# Interface Changes in a Three-Helix Minibinder against a Bola-like Protein

The target is a Bola-like protein from saccharomyceta, and the sequence shown may be one domain of it. The binder is a minibinder of 83 residues. Every structure and every binding outcome below was computed; none was measured in an experiment.

Target sequence: MDEYEKKIYGILKSEFEPKSLSVKDVSGGCGSMFAIVVESERFKGIPMIKQHRLVNETLKDEIAQWHGLQLKTKSV

Starting design: NRKRIRRLIKRLKRLKRIMRSFKKIMPNTYKKLEKEIEFFEEEVEKVIKAAEKEEDEELVLEVLIEAIKSGRELIELLIKAAQ

The predicted pose of the binder on its target:
């Protein structure tokens, strides 16, 4: 992981305490598109679309700089 | 908001068809981003189904807009990879 990916990883790790977490720049290092997979007990009982909102709110300032996000959320 | 939601769903489906065209026409280029395209196709289906059930129309618009942004960027990456 590069330094920026580590920053995003750290934010999500702190907020969601995930069982599994993946953060990857899928734009060849340009920082324009990220693929994120978050598996967390914090998502239990929450519909997928609201799980996505929680991640988007946490990363809102970062996502505003990206051209795209591929996001997958899983409850444990 | 329901007209906007239907319009955005049509747009997502159009983006999916464009990606399928890359698979036929430029299979080597497609293969470079195959995981990302499969991810997009899977998530588009889930998002559309969730959008049909969700009463919070602003939340639905947020999710659809994000999905469209991602689909557009993925097509740009495919075009770049084809060069």

In the starting design, helix 2, helix 3 and the loop between them faced the target. Along helix 2, the binder's Phe39 lay against the target's Gln70, Leu71 and Lys72, while the backbone of Glu36 hydrogen-bonded to the target's Gln70. Lys46 rested on the target's Met48, with its positive charge close to that of the target's Lys72. Near the loop, the binder's Ala50, Glu54 and Leu59 met the target's Ile49, and Asp56 formed a salt bridge with the target's Arg53. On helix 3, Glu62 also paired with Arg53, Val63 covered Ile49, and Lys69, Ser70, Glu73 and Leu77 reached the target's strands and the loops beside them. Each variant below was built on the working design, meaning the best one found up to that point.

Variant 1. This variant placed lysine in place of Glu73 and methionine in place of Leu77, both on helix 3. Incorporating the pair was predicted to leave affinity about the same, so the starting design remained the working design. Glu73 had hydrogen-bonded to the target's Ser32 and His67; Lys73 lost those bonds but still lay against Met33 and His67. Met77 touched the target's Val26, Ser27 and Met33 only lightly, where Leu77 had sat firmly on Ser27 and Met33. Elsewhere, the binder's Glu43 gained a salt bridge with the target's Lys72, and Val47 reached Met48. These gains may have offset the losses.

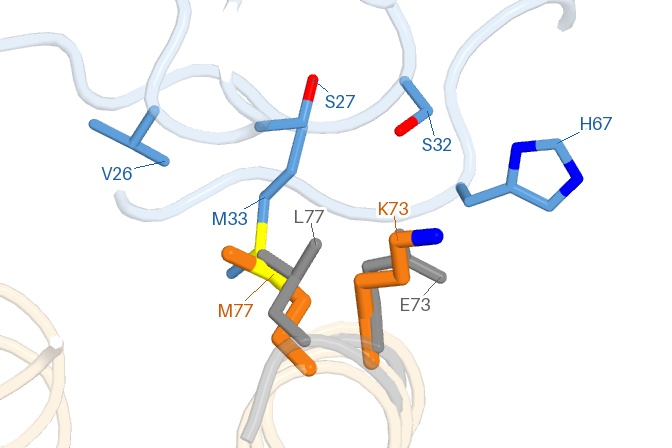
Lysine in place of Glu73 and methionine in place of Leu77, with the target's Val26, Ser27, Ser32, Met33 and His67. Only one of the repeated predictions is pictured each time, with dashes for its possible hydrogen bonds; some don't hold up in repeat predictions, and the text doesn't count them.

Variant 2. The single change was glutamine in place of Phe40, on helix 2. Its binding outlook was likely positive, and it became the working design. Phe40 had only grazed the target's Gln70, whereas Gln40 formed a hydrogen bond with it. A plausible reason is polarity: a glutamine side chain can satisfy another glutamine in a way that a phenylalanine ring cannot.

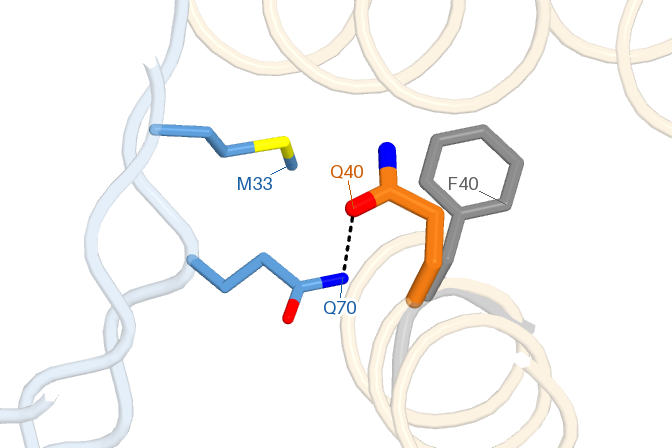
Glutamine in place of Phe40, with the target's Met33 and Gln70.

Variant 3. Three changes came together: leucine in place of Phe39 and tyrosine in place of Ala50, both on helix 2, and tryptophan in place of Leu59 on helix 3. The computed interface was likely far worse than that of the working design, which was kept. Before the changes, Phe39 had covered the target's Val37, Gln70, Leu71 and Lys72, Ala50 had touched Ile49, and Leu59 had rested on Ile49, Lys50 and Arg53. The model did not settle on a dependable placement for any of the three new side chains. No new contacts can therefore be read, and the fall cannot be assigned to any one change.

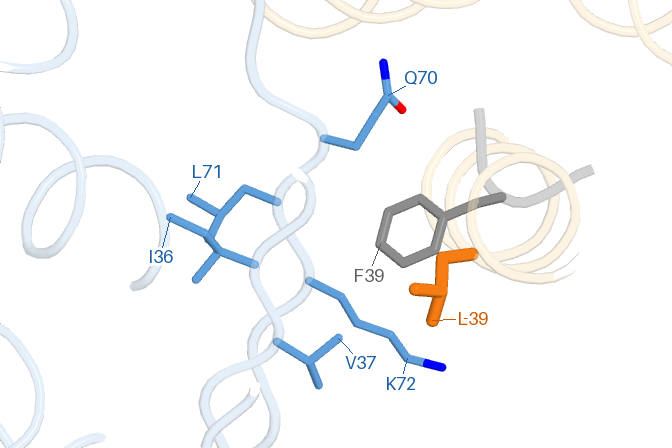
Leucine in place of Phe39, with the target's Ile36, Val37, Gln70, Leu71 and Lys72.

Variant 4. Arginine replaced Glu54 in the loop, and proline replaced both Glu62 and Val63 on helix 3. By prediction, the three changes left the binder's hold on the target much looser, and the working design stood. Glu54 and Val63 had both lain against the target's Ile49, and Glu62 had formed a salt bridge with Arg53. The new side chains had no reliable modelled position. Proline commonly disrupts a helix, so two in a row may well have disturbed helix 3, though the effect of Arg54 was not separated from theirs.

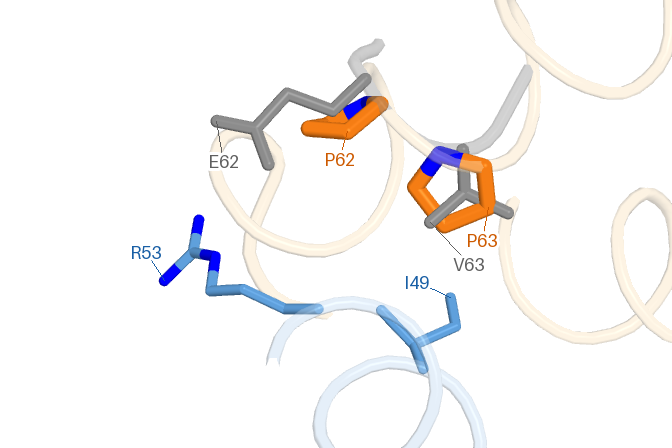
Proline in place of Glu62 and of Val63, laid onto the earlier design's pose, with the target's Ile49 and Arg53.

Variant 5. Tryptophan in place of Leu59, at the start of helix 3, was tried alone. The binder carrying it should bind the target less avidly than the working design, which was retained. Leu59 had lain against the target's Ile49, Lys50 and Arg53. Trp59 kept the contacts with Lys50 and Arg53 but lost Ile49, while the binder's Val63 newly reached His52. The larger ring system was probably too bulky for this spot.

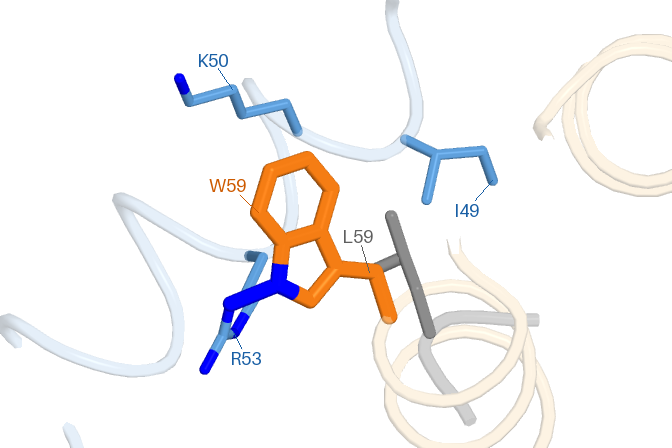
Tryptophan in place of Leu59, with the target's Ile49, Lys50 and Arg53.

Variant 6. Tryptophan in place of Glu62, on helix 3, was the only change. The model expected binding to fall sharply, and the working design was unchanged. Glu62 had paired its negative charge with the target's Arg53. Trp62 gave up that salt bridge and lay instead against His52 and Asn56. It did make new contacts, so the likeliest difficulty is that so large a side chain fits poorly here.

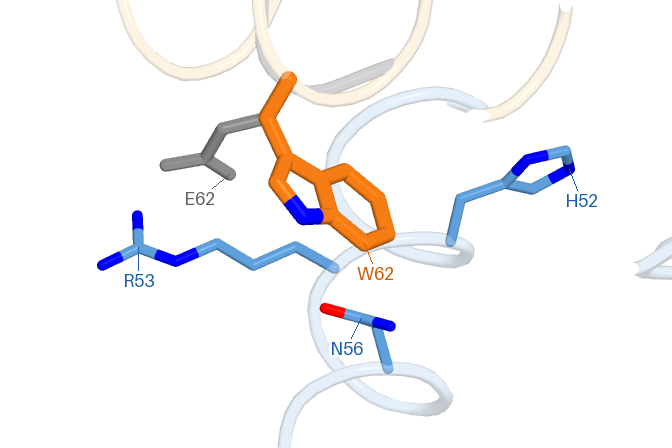
Tryptophan in place of Glu62, with the target's His52, Arg53 and Asn56.

Variant 7. Alanine took the place of Leu59, on helix 3. Incorporating it was predicted to boost affinity by a large margin, and the variant became the working design. The shorter side chain still met the target's Lys50 and Arg53 but gave up Ile49. Around it, the binder's Ala50 gained contact with Met48, Glu54 formed a salt bridge with Lys50, and Asp56 came to rest on Lys50 as well. A small residue may leave room for these neighbors to settle closer to the target.

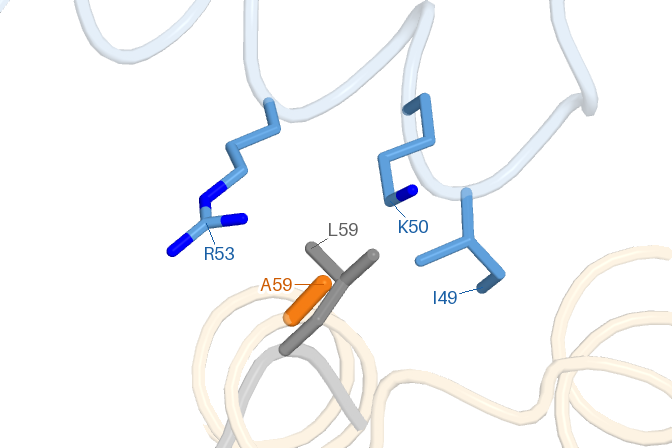
Alanine in place of Leu59, with the target's Ile49, Lys50 and Arg53.

Variant 8. Valine was then placed at the same site, in place of Ala59. Its binding outlook was likely negative, and Ala59 was kept. Val59 regained the target's Ile49 while holding on to Lys50 and Arg53. The binder's Lys46 and Ala50, however, lost Met48, and Asp56 no longer lay against Lys50. The extra bulk, though modest, may have cost more at neighboring positions than it earned at its own.

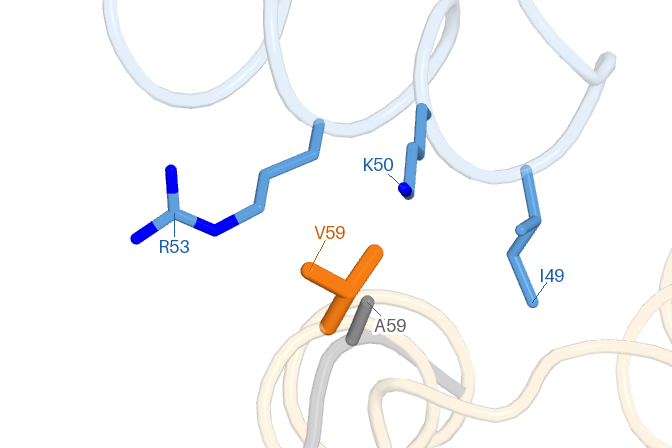
Valine in place of Ala59, with the target's Ile49, Lys50 and Arg53.

Variant 9. Lysine replaced Glu34 and glutamate replaced Lys46, both on helix 2, while methionine replaced Leu77 on helix 3. The computed interface was likely better than that of the working design, and all three changes were carried forward. Residue 34 had no steady contact with the target before or after. Lys46 had lain on the target's Met48, near the like charge of Lys72; Glu46 met Met48 only lightly but removed that repulsion. Nearby, the binder's Glu42 gained a salt bridge with Lys72, and Glu43 shifted from Lys72 to Gln70 and the backbone of Leu71. Met77 made only light contacts with Val26, Ser27 and Met33. The charge reversal at position 46 is a reasonable explanation, but the three changes were not tested apart.

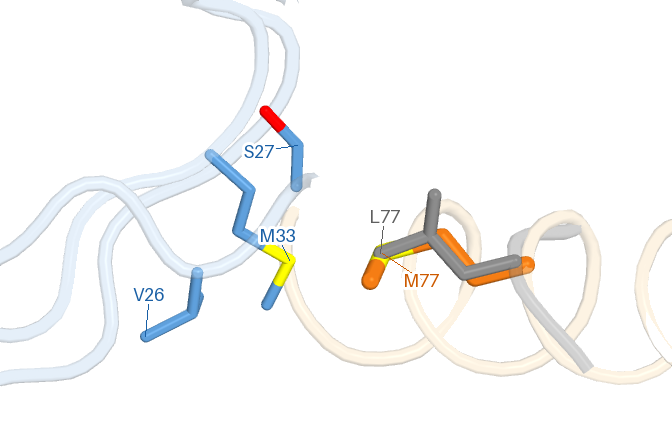
Methionine in place of Leu77, with the target's Val26, Ser27 and Met33.

Variant 10. Glutamine in place of Glu73, on helix 3, was tested alone. By prediction it left the binder's hold on the target about as it was, and the working design did not change. Gln73 lost the hydrogen bonds that Glu73 had made to the target's Ser32 and His67, yet it still lay against Met33 and His67. Those retained contacts may be what matters most at this position.

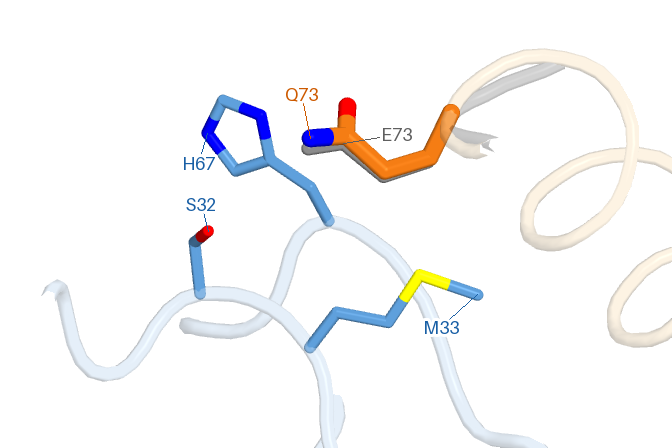
Glutamine in place of Glu73, with the target's Ser32, Met33 and His67.

Variant 11. Valine replaced Ala50 on helix 2 and Lys69 on helix 3, and methionine replaced Leu74, also on helix 3. The binder with these changes should bind the target far less avidly than the working design, which was kept. Val50 held the same target neighbors as Ala50, Met48 and Ile49, and residue 74 touched Met33 and Gln70 lightly in either form. Lys69 had hydrogen-bonded to the backbone of the target's Ile63 and Trp66 and lain against His67; Val69 cannot form such bonds and only brushed His67. Asp56 of the binder also lost its salt bridge with Lys50. The loss at position 69 is the clearest in the contacts, but the variant does not isolate it.

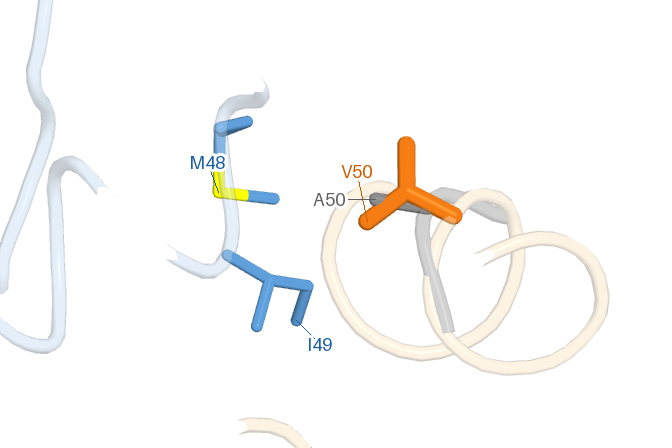
Valine in place of Ala50, with the target's Met48 and Ile49.

Variant 12. Isoleucine took the place of Glu62 on helix 3. The model expected binding to hold about steady, and the working design remained. Glu62 had paired with the target's Arg53 but sat close to the like charge of Glu57. Ile62 lay against Arg53 and Asn56 instead, and the binder's Glu58 took up a salt bridge with Arg53. In exchange, Ala50 lost Met48 and Asp56 lost its salt bridge with Lys50. These gains and losses may roughly cancel.

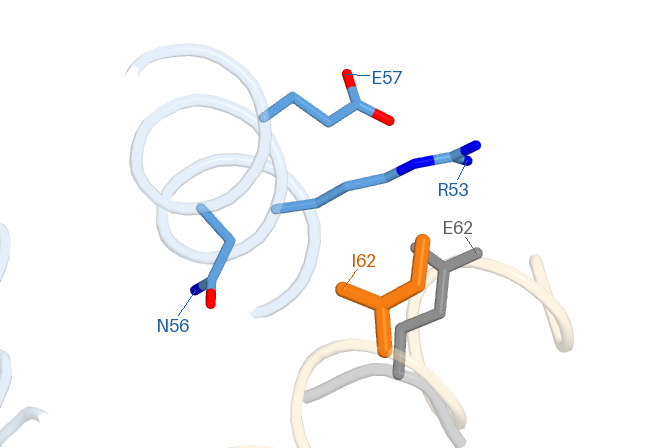
Isoleucine in place of Glu62, with the target's Arg53, Asn56 and Glu57.

Variant 13. Tyrosine replaced Phe39 on helix 2, and aspartate replaced Glu73 on helix 3. Incorporating both was predicted to reduce affinity greatly, and neither was kept. Tyr39 hydrogen-bonded to the backbone of the target's Ile36 and still covered Val37, Gln70 and Lys72, but it lost Leu71. Asp73, with its shorter side chain, kept only His67, giving up Met33 and the hydrogen bonds to Ser32 and His67. The binder's Met77 settled more firmly on Ser27. These contacts do not account for so large a fall, and the two changes were not separated.

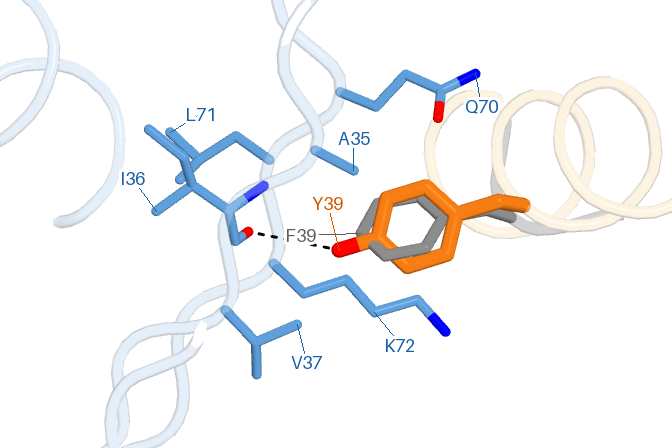
Tyrosine in place of Phe39, with the target's Ala35, Ile36, Val37, Gln70, Leu71 and Lys72.

Variant 14. Asparagine in place of Glu73, on helix 3, was tried alone. Its binding outlook was likely neutral, and the working design stayed in place. As with glutamine, the hydrogen bonds to the target's Ser32 and His67 disappeared while the contacts with Met33 and His67 remained. The negative charge at position 73 therefore seems to add little.

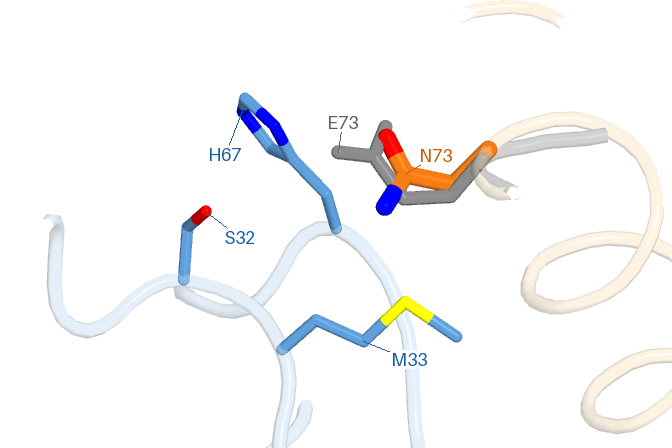
Asparagine in place of Glu73, with the target's Ser32, Met33 and His67.

Variant 15. Isoleucine replaced Val47 on helix 2, alanine replaced Glu54 in the loop, and asparagine replaced Met77 on helix 3. The computed interface was likely worse than that of the working design, which was retained. Ile47 kept the target's Met48 and added His52. Ala54 had only slight contact with Ile49, and Asn77 met only Met33, and lightly. The binder's Ala50 also lost Met48, Asp56 lost its salt bridge with Lys50, and Glu73 lost its hydrogen bond to Ser32. The shorter Ala54 and the polar Asn77 are both possible causes, and the variant cannot choose between them.

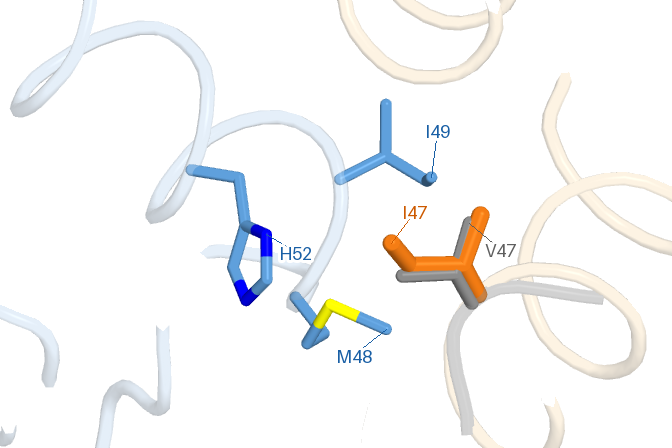
Isoleucine in place of Val47, with the target's Met48, Ile49 and His52.

Variant 16. Three changes fell on helix 3: tyrosine in place of Ala59, alanine in place of Val60, and serine in place of Lys69. By prediction they left the binder's hold on the target much looser, and the working design was kept. Tyr59 reached the target's Ile49, Lys50 and Arg53, but Ala60 nearly lost Ile49, and Ser69 gave up the hydrogen bonds to the backbone of Ile63 and Trp66. Glu66 and Ser70 of the binder gained contacts with Asn56 and Gly68, while Val47 and Ala50 lost Met48 and Asp56 lost its contact with Lys50. Bulk at position 59 may again have displaced its neighbors, though the other two changes could have contributed.

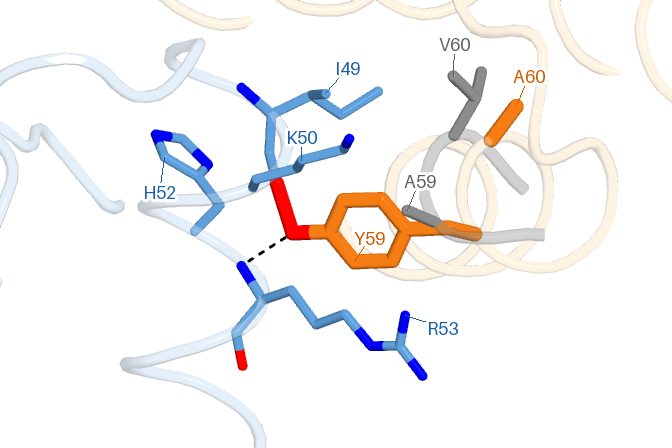
Tyrosine in place of Ala59 and alanine in place of Val60, with the target's Ile49, Lys50, His52 and Arg53.

Variant 17. Glutamine replaced Phe39 on helix 2, and alanine replaced Glu54 in the loop. The binder with both should bind the target far less avidly than the working design, which again stood. Gln39 kept only the target's Gln70, losing Val37, Leu71 and Lys72, and Ala54 barely met Ile49. The binder's Lys35 came near the like charge of the target's Lys24, Ala50 lost Met48, and Asp56 lost Lys50 altogether. Replacing a large aromatic ring with a polar chain probably weakened the nonpolar contact, but Ala54 may share the blame.

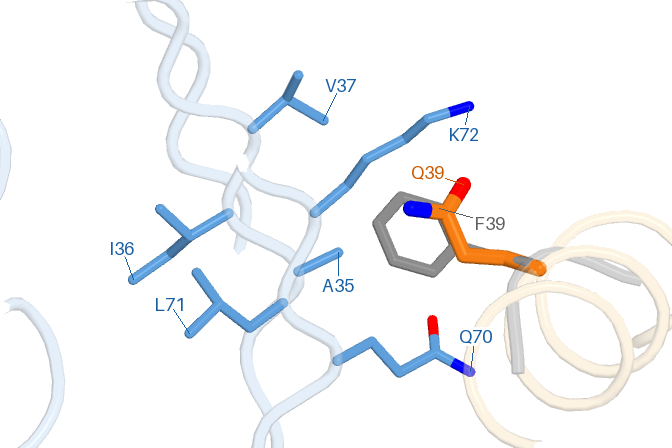
Glutamine in place of Phe39, with the target's Ala35, Ile36, Val37, Gln70, Leu71 and Lys72.

Variant 18. Isoleucine replaced Glu66 and glycine replaced Ser70, both on helix 3. The model expected binding to rise, and the variant became the working design. Glu66 had only skimmed the target's Asn56, Ile63, Gly68 and Leu69, whereas Ile66 lay firmly against Asn56 and Leu69. Gly70 gave up the hydrogen bond that Ser70 had made to the backbone of Leu69. The binder's Glu46 now rested on Met48 and Val63 on Arg53, while Glu62 lost its salt bridge with Arg53 and Glu73 its hydrogen bonds to Ser32 and His67. The nonpolar contact from Ile66 is the likeliest benefit, although Gly70 was not tested alone.

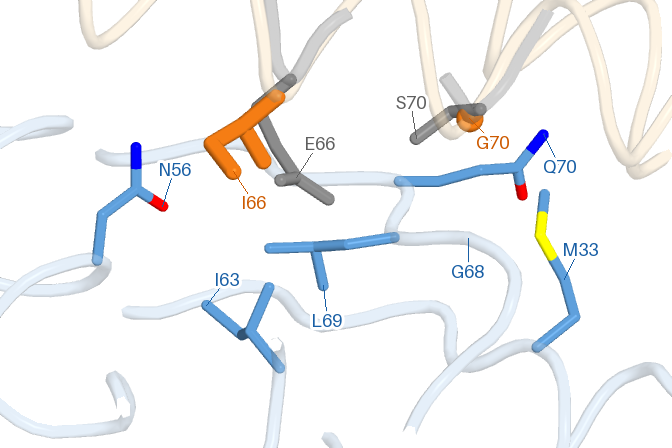
Isoleucine in place of Glu66 and glycine in place of Ser70, with the target's Met33, Asn56, Ile63, Gly68, Leu69 and Gln70.

That last variant was the best design overall, and it was predicted to bind far better than the starting design. It differs from the start by Lys34, Gln40, Glu46, Ala59, Ile66, Gly70 and Met77.

Final design: NRKRIRRLIKRLKRLKRIMRSFKKIMPNTYKKLKKEIEFQEEEVEEVIKAAEKEEDEEAVLEVLIIAIKGGRELIEMLIKAAQ

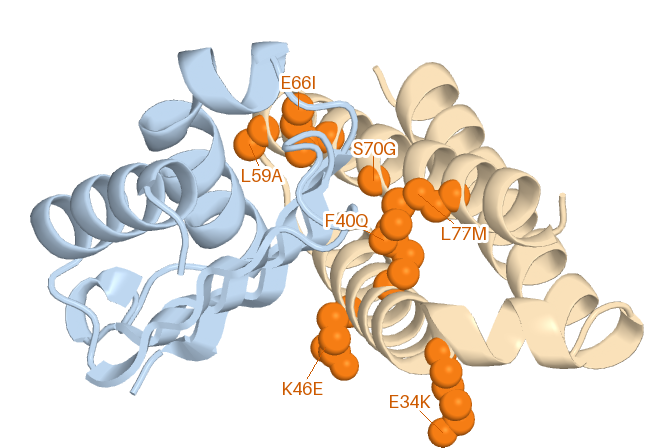
The whole final complex, with the target in pale blue, the binder in pale orange, and the side chains that differ from the start as orange spheres.

What does this target want from a binder? On helix 2, the predictions favor phenylalanine at position 39, against the target's Val37, Gln70, Leu71 and Lys72. Leucine, tyrosine and glutamine there all accompanied large predicted losses, though never as lone changes. Position 40 suits a polar side chain that can bond to the target's Gln70. Acidic residues at 42, 43 and 46 suit the ground near the target's Lys72, where a lysine at 46 placed like charges close together.

Around the turn into helix 3, the clearest lesson is size. Alanine at position 59 was favored over leucine, and leucine over tryptophan; valine also fell short of alanine. Small Ala50 and nonpolar Val47, Val60 and Val63 line the target's Met48 and Ile49, while acidic Glu54 and Asp56 answer its Lys50 and Arg53. Replacing Glu54 coincided with losses only in company with other changes.

Farther along helix 3, the predictions favor a nonpolar residue at 66 and a lysine at 69, which reaches the backbone of the target's Ile63 and Trp66; both lessons rest on combined changes. Position 62 tolerated isoleucine but not tryptophan. Position 73 accepted glutamine and asparagine, so its hydrogen bonds appear dispensable. Prolines within helix 3, bulk at 59 and loss of the aromatic ring at 39 are best avoided.